# Side chains at the interface of a minibinder and a flavodoxin domain

The target is a bacterial flavodoxin domain-containing protein.

Target sequence: MKTAIVYASVHHGNTKKIIDEIAKTKDVELIDATQTVEKDLSEYDLIGFASGVYGGKFHQSVLKFASVNLTDNKNVFLICTYGGRPVFKSIEQVIAYKHDNIVGRFSCKGFDTFGPFKLIGGVSKGHPDEKDLAAAVEFYNGLTEQPVFLK

Starting minibinder sequence: GLSLQDYFDMLAELVGEKQEELEGLPEKETQEKIRDFLKAYSKTLDPGSEHDRNMKKAIKKLVKAIEKYIETLN

This is the structural model for those sequences.
Amino acid sequence: MKTAIVYASVHHGNTKKIIDEIAKTKDVELIDATQTVEKDLSEYDLIGFASGVYGGKFHQSVLKFASVNLTDNKNVFLICTYGGRPVFKSIEQVIAYKHDNIVGRFSCKGFDTFGPFKLIGGVSKGHPDEKDLAAAVEFYNGLTEQPVFLK
Amino acid sequence: GLSLQDYFDMLAELVGEKQEELEGLPEKETQEKIRDFLKAYSKTLDPGSEHDRNMKKAIKKLVKAIEKYIETLN
């Protein structure tokens, strides 16, 4: 099993904390979508897209990376860190257009100072925490146990 | 019991939903509409409920923060 996680993590590093914990698992590669526009994804059995919330969407670099590089019949999973609420619609629309399979979604709170909330000290303080990191690893391990990956 | 931060976290979810509905508007106009939404929401809350009284207090603080934030956008 070889996994790539395509991500963007700006501001508070919430998304990076989560995917760094998952990447401690064998054969998980992290791809920074803000640094890399094109990459051949054919070698990966499982592809993750991980982002915080930017204007109600995944970060544009992640959306563009998926649009440019994702091919048909891939198994994908989604990770969203959020201050207010999780959002998946933007990346789901790209994946649906590619005819790929979404095998799971994970979200957790992350400390955020968006808009006026910066004037009251932010929201979701202390997140992601150790329980969030453990849940993310459990989520990822659960994906690798799906029948499609058992061969 | 819930802390003031817990109420702010709940309000951030509502604000996020409202902000998504207002996608495409200038930031100042978006924040003005969010402020007005929160004021209206506060009026629907039951002053006899401890939970709702605490939510009203949190909304009042957030509305003040929004008004200050709007000033930074000009």
């Amino acid at each position: 099993m070889k996994t790539a996680i395509v991500y963007a993590s700006v501001h508070h590093g919430n998304t990076k904390k989560i995917i760094d914990e998952i990447a401690k698992t064998k054969d998980v590669e992290l791809i920074d979508a803000t640094q890399t526009v094109e990459k051949d994804l054919s070698e990966y059995d499982l592809i993750g897209f991980a982002s915080g919330v930017y204007g109600g969407k995944f970060h544009q670099s992640v959306l563009k990376f998926a649009s440019v590089n994702l091919t048909d019949n891939k198994n994908v999973f989604l990770i969203c860190t959020y201050g207010g609420r999780p959002v998946f619609k933007s990346i789901e629309q790209v994946i649906a257009y590619k005819h790929d399979n979404i095998v799971g979604r994970f979200s957790c709170k992350g400390f955020d100072t968006f808009g006026p909330f910066k004037l009251i000290g932010g929201v979701s303080k202390g997140h992601p925490d150790e329980k969030d990191l453990a849940a993310a690893v459990e989520f990822y391990n659960g994906l690798t146990e799906q029948p499609v990956f058992l061969k | 019991g819930l802390s003031l931060q817990d109420y702010f976290d709940m309000l951030a979810e509502l604000v996020g939903e409202k902000q998504e509905e207002l996608e495409g508007l200038p930031e100042k106009e978006t924040q003005e509409k969010i402020r007005d939404f929160l004021k209206a929401y506060s009026k629907t809350l039951d002053p006899g409920s401890e939970h709702d009284r605490n939510m009203k207090k949190a909304i009042k603080k957030l509305v003040k923060a929004i008004e200050k934030y709007i000033e930074t956008l000009n």

Every structure and every effect on binding described here is predicted by computation rather than measured.

## The binder's loop and third helix

Round 1 makes the substitution E23Y in a binder loop, where the glutamate only grazes target K57. The variant is a poorer predicted binder than the start and is set aside. It cannot be placed reliably on the target, so its contacts offer no explanation.

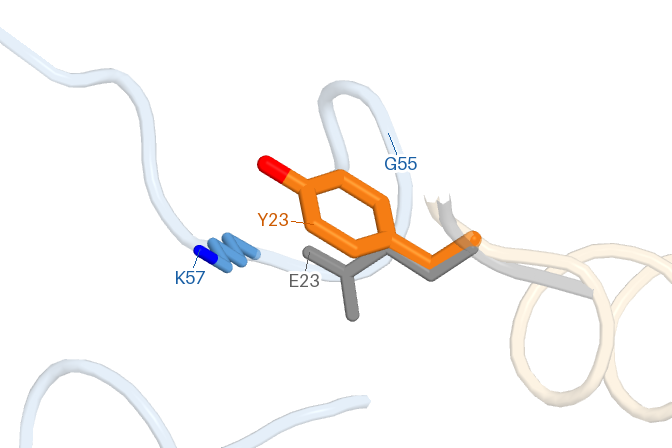
E23Y laid onto the earlier design's pose near target G55 and K57, with the old side chain gray, the new one orange and target residues blue. Dashes in these pictures mark polar contacts in a single prediction; a bond that most other predictions lack is treated as absent in the text.

Round 2 tries K68F+Y69L in helix 3. Binder K68 brushes target L119, while Y69 rests against target G115 and P116. The pair comes out behind the starting design in the prediction, and the model settles on no dependable arrangement. Leucine may fail to cover the surface that tyrosine reaches, but either substitution could be responsible.

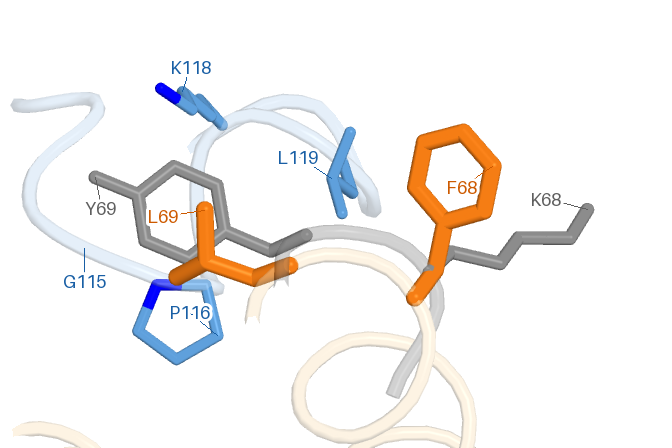
K68F+Y69L beside target G115, P116, K118 and L119.

Round 3 makes Y69M alone, again replacing the ring that lies on target G115 and P116. The substitution is predicted to be tolerated, without a gain, so the start remains the best design so far. M69 keeps both contacts and reaches target L119, while binder L62 takes over from Q31 in touching target P116. A long, flexible, nonpolar side chain can apparently stand in for the ring.

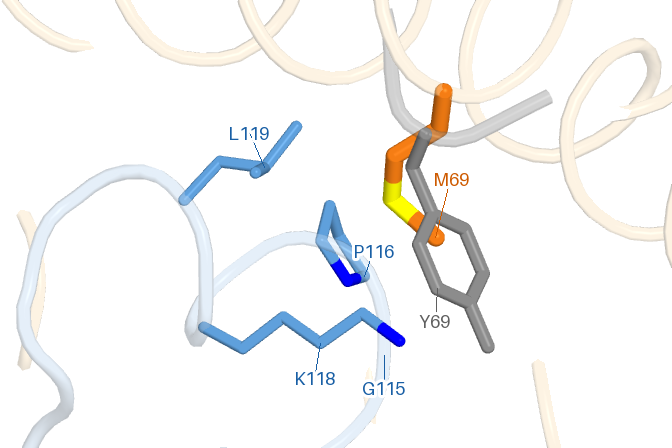
Y69M with target G115, P116, K118 and L119.

Round 4 tests S42D+I66L. Binder S42, in helix 2, has no lasting contact with the target, and I66, in helix 3, sits against target P116. The combination is computed to be strongly unfavorable and is dropped. No trustworthy complex emerges. Leucine branches farther from the backbone than isoleucine and may fit the proline less well, while aspartate may destabilize helix 2; this round cannot separate the two.

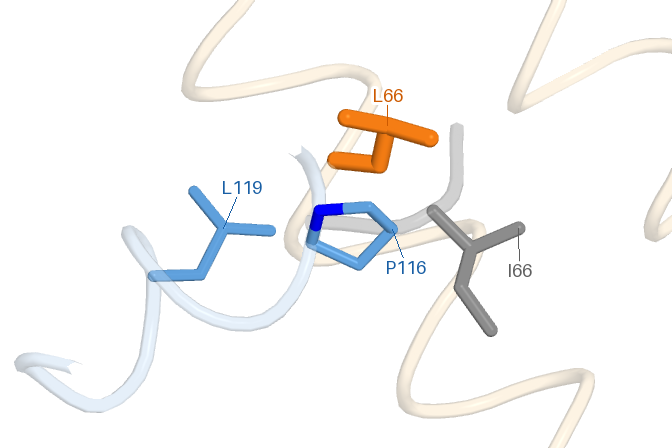
I66L next to target P116 and L119.

## Helix 1 and its neighbors

Round 5 exchanges aromatic and aliphatic side chains with F8L+L62F. Binder F8, in helix 1, touches target I120, and L62, in helix 3, touches target F117. Predicted binding is about the same, and the pair is not kept. L8 still meets target I120, and F62 spreads across target P116, F117 and I120, but binder A12 and V15 lose their respective contacts with target F114 and F117. Gains on one helix may offset losses on the other.

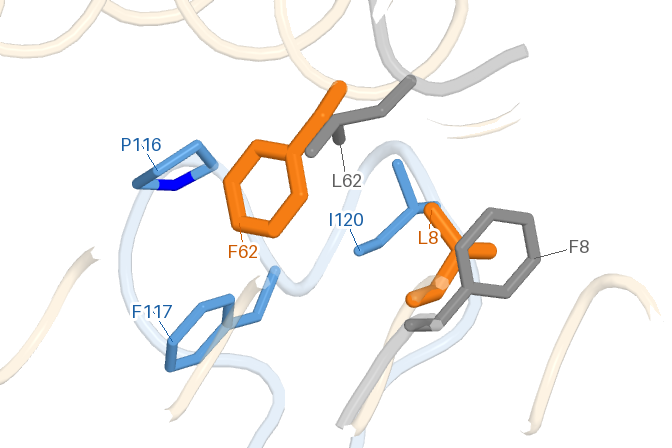
F8L+L62F around target P116, F117 and I120.

Round 6 shortens a helix 1 amide with Q5N. The glutamine hydrogen-bonds to the backbone of target G122 and to target K125, against which it also leans. This substitution is predicted to strengthen binding and is carried forward. N5 keeps the packing against the lysine but neither hydrogen bond, so the contacts do not explain the gain. Possibly the shorter chain gives up less freedom on binding, and exposed hydrogen bonds add little in competition with water.

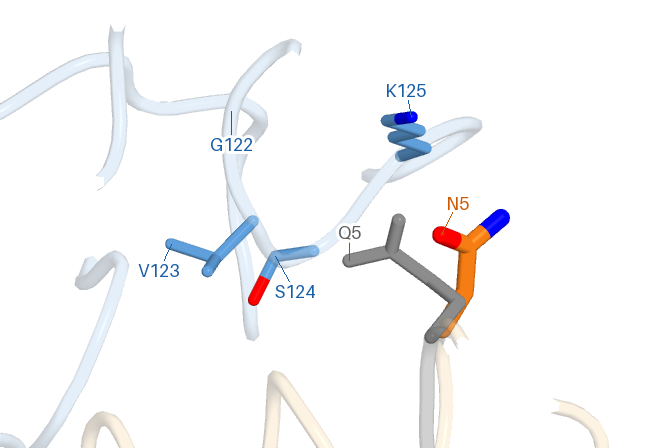
Q5N beside target G122, V123, S124 and K125.

Round 7 introduces G16L+E20D farther along helix 1. Binder G16 is just in reach of target R85, and E20 forms a salt bridge with that arginine. The variant falls far behind the best design so far in the prediction, and its position on the target is uncertain. The shorter aspartate may struggle to reach the arginine, or the branched leucine may crowd the target loop.

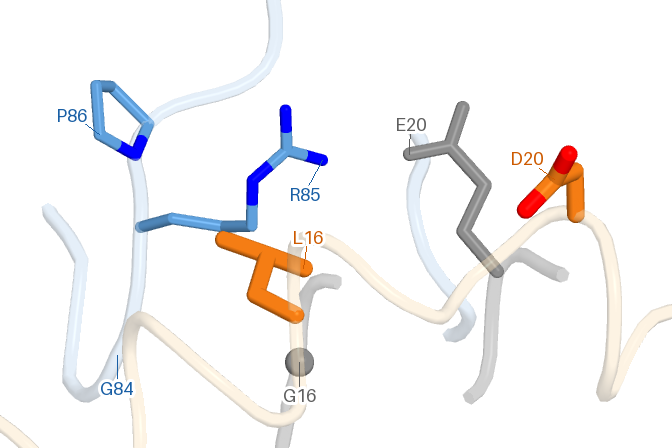
G16L+E20D laid onto the earlier design's pose, with target G84, R85 and P86.

Round 8 makes D9T in the same helix. The aspartate pairs with the charge of target K109 and hydrogen-bonds to the backbone of target S124. Threonine is predicted to weaken binding, so D9 stays. There is no reliable model of the new contacts, but a neutral side chain cannot form the salt bridge, and a β-branched one is less suited to a helix. Either could contribute.

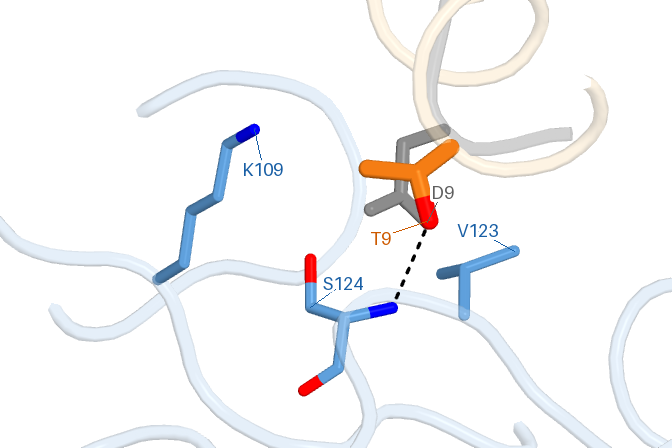
D9T with target K109, V123 and S124.

## Around the target's P116 and F117

Round 9 places Q31Y in binder helix 2, where the glutamine lies against target P116. The result is a better predicted binder and becomes the best design so far. Y31 covers target G115, P116 and L119, and hydrogen-bonds to target K118 and the G115 backbone. Elsewhere, binder E27 gains a salt bridge with target K118, while binder E20 loses its bridge with target R85. Tyrosine probably suits this spot because its flat ring can lie on glycine and proline while its hydroxyl finds polar partners.

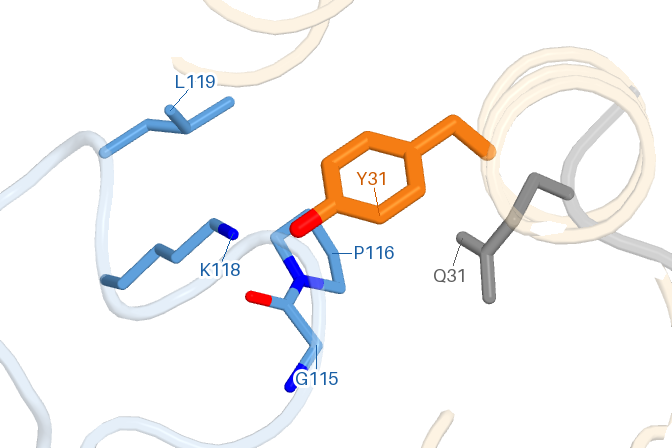
Q31Y against target G115, P116, K118 and L119.

Round 10 combines E20N+L62G. Binder E20 now only skims target G55 and K57, whereas L62 nestles against target F117 and I120. The pair is predicted to be severely damaging and is discarded. The model finds no convincing placement for it. Glycine removes a hydrophobic side chain and tends to loosen a helix, which is a plausible cause, though the lost charge at position 20 may also matter.

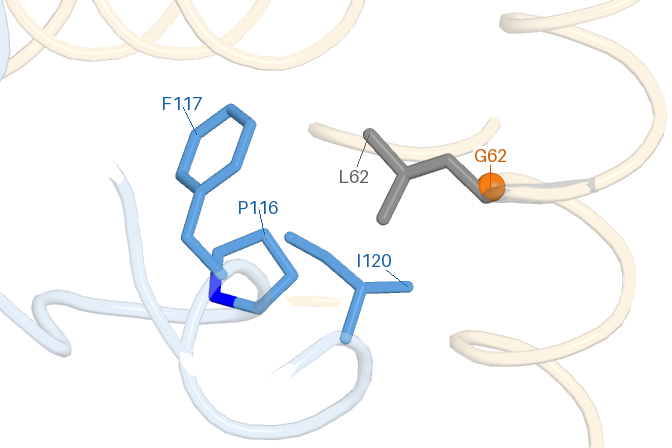
L62G laid onto the earlier design's pose, near target P116, F117 and I120.

## Near the target's R85 and F114

Round 11 adds a side chain to helix 1 with G16Q. The glycine makes only glancing contact with target R85 and F114. The substitution is computed to be favorable and joins Q5N and Q31Y. Q16 hydrogen-bonds to the backbone of target G84 and R85 and rests on target F114, and binder E17 gains a salt bridge with the arginine. Glutamine seems to fill a gap of mixed character, offering methylene groups to the ring and an amide to the loop.

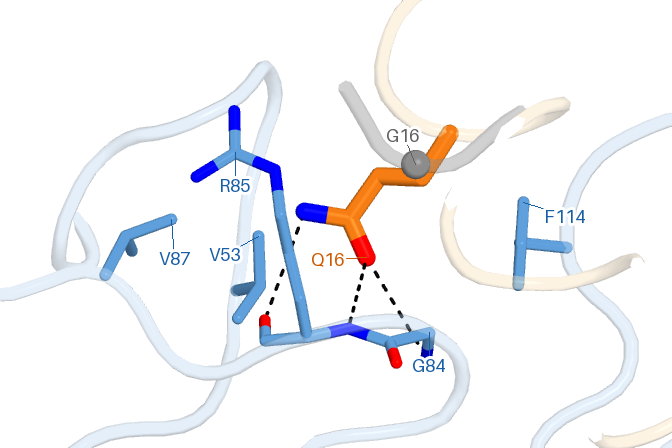
G16Q among target V53, G84, R85, V87 and F114.

Round 12 tries Q19S, at a helix 1 position that lightly touches target F114, G115 and P116. The variant comes out level in the prediction and is not adopted. S19 makes no persistent target contact, and binder L11 picks up target F117. The glutamine probably contributes little, leaving little to lose when it is trimmed.

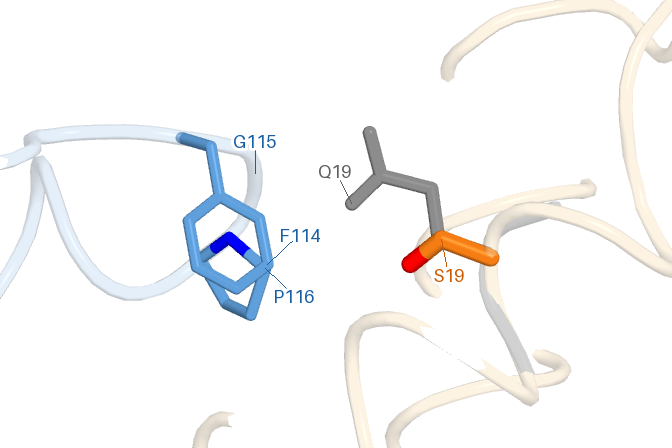
Q19S near target F114, G115 and P116.

Round 13 returns to the binder loop with E23P, where the glutamate now has marginal contact with target G55. Proline is predicted to weaken binding greatly, and E23 is retained. P23 has no stable target contact, yet the binder shifts: its Y69 settles onto target G115 and P116, while its V15, Q16 and E17 each lose an interaction. Proline's restricted backbone may reshape the loop and alter how the helices meet the target.

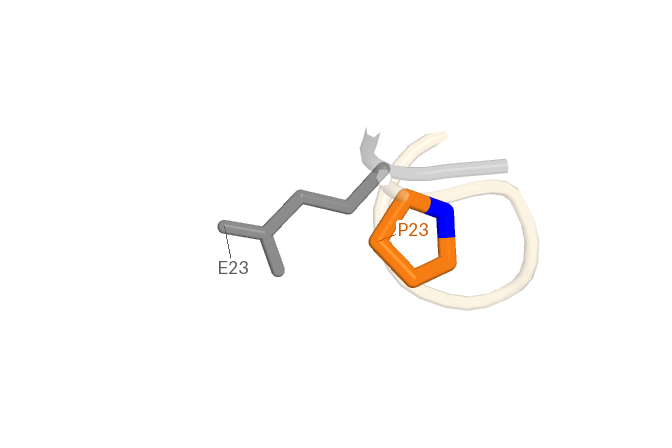
E23P with the old binder laid onto the new pose and no target residue close enough to draw.

Round 14 makes E17W in helix 1, replacing a glutamate that lies along target R85 and forms a salt bridge with it. This variant is a poorer predicted binder than the best design so far. W17 still touches the arginine but cannot pair with its charge, and neighboring Q16 loses its contacts with target G84 and F114. The bulky indole may cost as much by disturbing its neighbors as by removing the charge.

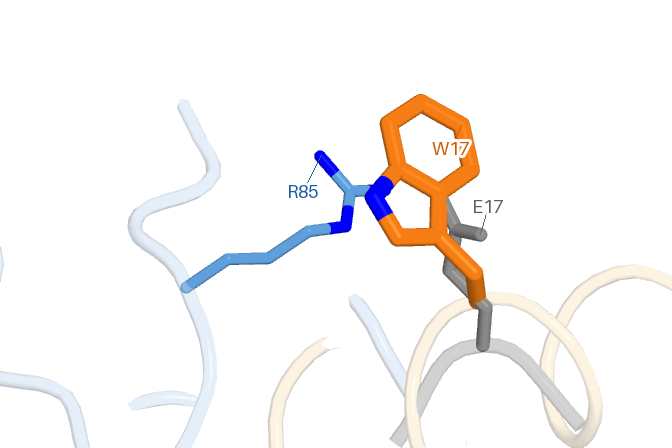
E17W beside target R85.

Round 15 enlarges a helix 1 residue with A12M. The alanine's methyl group is tucked among target F114, F117 and V123. Methionine is computed to be unfavorable and is not kept. M12 retains these partners and adds target G84, but binder V15 loses target P116 and binder Q16 loses target F114. The space likely suits a small residue, and a larger one can touch more of the target while displacing its neighbors.

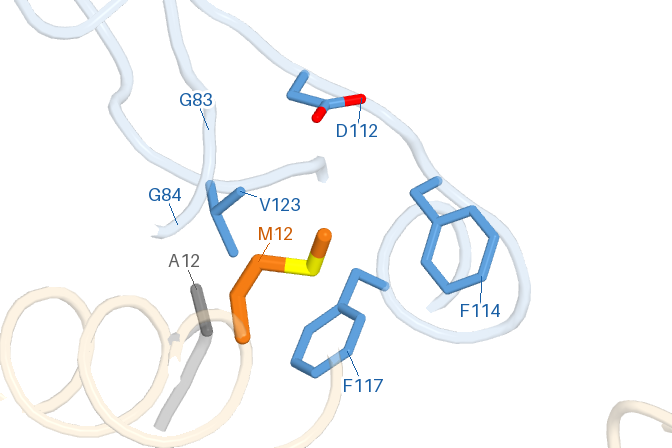
A12M among target G83, G84, D112, F114, F117 and V123.

Round 16 tests E13G+Q19M, both in helix 1. Binder E13 leans on target R85, and Q19 sits at the fringe of target F114, G115 and P116. The pair comes out ahead in the prediction, and both substitutions are carried forward. M19 now presses against target F114 and G115, while G13 only brushes target G84 and R85. Binder E17 lets go of the arginine, and Q16 loses its hydrogen bond to target G84. Better hydrophobic packing by methionine may outweigh these losses, but neither substitution is tested alone.

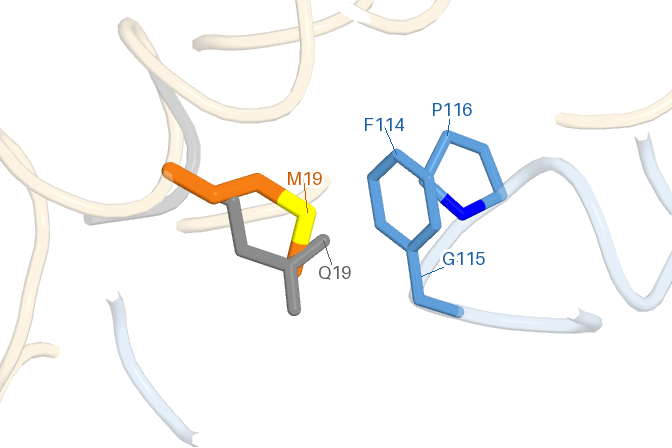
Q19M against target F114, G115 and P116.

Round 17 makes Q16H, where the glutamine hydrogen-bonds to the backbone of target R85 and touches target F114. Histidine is predicted to be highly damaging, so Q16 stays. H16 keeps both interactions and also packs against target G84 and R85, so the contacts do not account for the drop. A rigid ring may fit this gap less comfortably than a flexible amide.

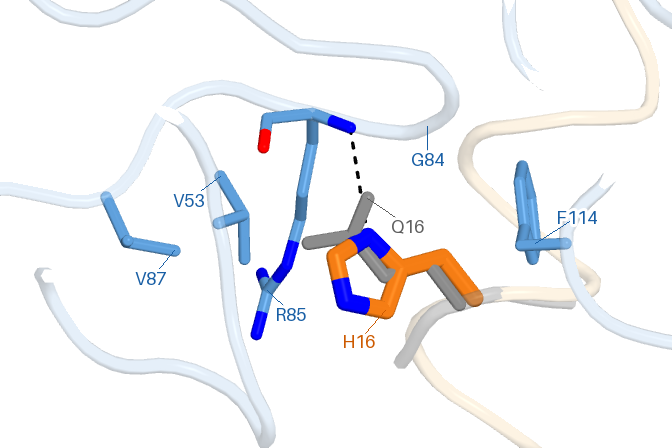
Q16H among target V53, G84, R85, V87 and F114.

## Helix 3 against the target's P116

Round 18 introduces I66Y, replacing the binder isoleucine that sits on target P116. The prediction puts this variant behind the best design so far. Y66 still meets the proline, and binder Y69 gains target G115 and P116, but in helix 1, A12 loses target F114 and V15 loses target P116 and F117. The larger ring may favor contact by helix 3 at the expense of helix 1.

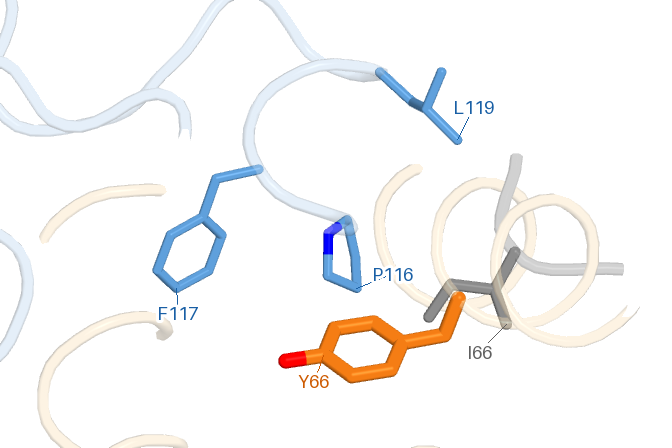
I66Y with target P116, F117 and L119.

## The whole interface

The best design overall comes from round 16 and carries Q5N+E13G+G16Q+Q19M+Q31Y. It is a far better predicted binder than the start, and its interface is modelled with confidence.

Final sequence: GLSLNDYFDMLAGLVQEKMEELEGLPEKETYEKIRDFLKAYSKTLDPGSEHDRNMKKAIKKLVKAIEKYIETLN

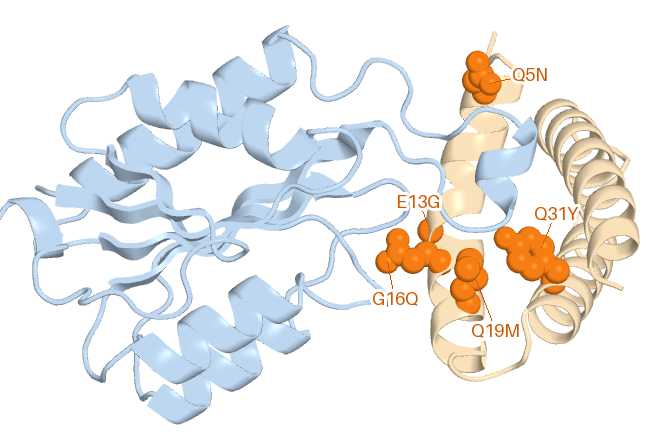
The final complex, with the target pale blue, the binder pale orange and side chains that differ from the start as orange spheres.

The predictions favor a binder that covers the target's largely nonpolar stretch from F114 to I120 with side chains of the appropriate size. Binder F8, A12, V15 and M19 supply this surface from helix 1, Y31 and I34 from helix 2, and L62, A65, I66 and Y69 from helix 3. Among the variants tried, position 12 favors small alanine, position 66 isoleucine, and position 31 a tyrosine that both packs and hydrogen-bonds. Methionine is tolerated at 69, as is the paired exchange of leucine and phenylalanine at 8 and 62. Methionine at 19 is favored together with glycine at 13.

Around that patch, the predictions favor particular polar groups: asparagine at binder position 5 beside target K125, aspartate at 9 for the backbone of target S124, and glutamine at 16 for the backbone of target R85. In the final model, binder E20 and E27 pair with target R85 and K118, respectively.

The substitutions to avoid, by these predictions, are added bulk at binder positions 12, 17 and 66, histidine at 16, threonine at 9, and tyrosine or proline at loop position 23. K68F+Y69L, S42D+I66L, G16L+E20D and E20N+L62G are disfavored as pairs. An added contact is not enough by itself, and the predictions favor side chains that fit their own patch while leaving the rest of the binder well seated.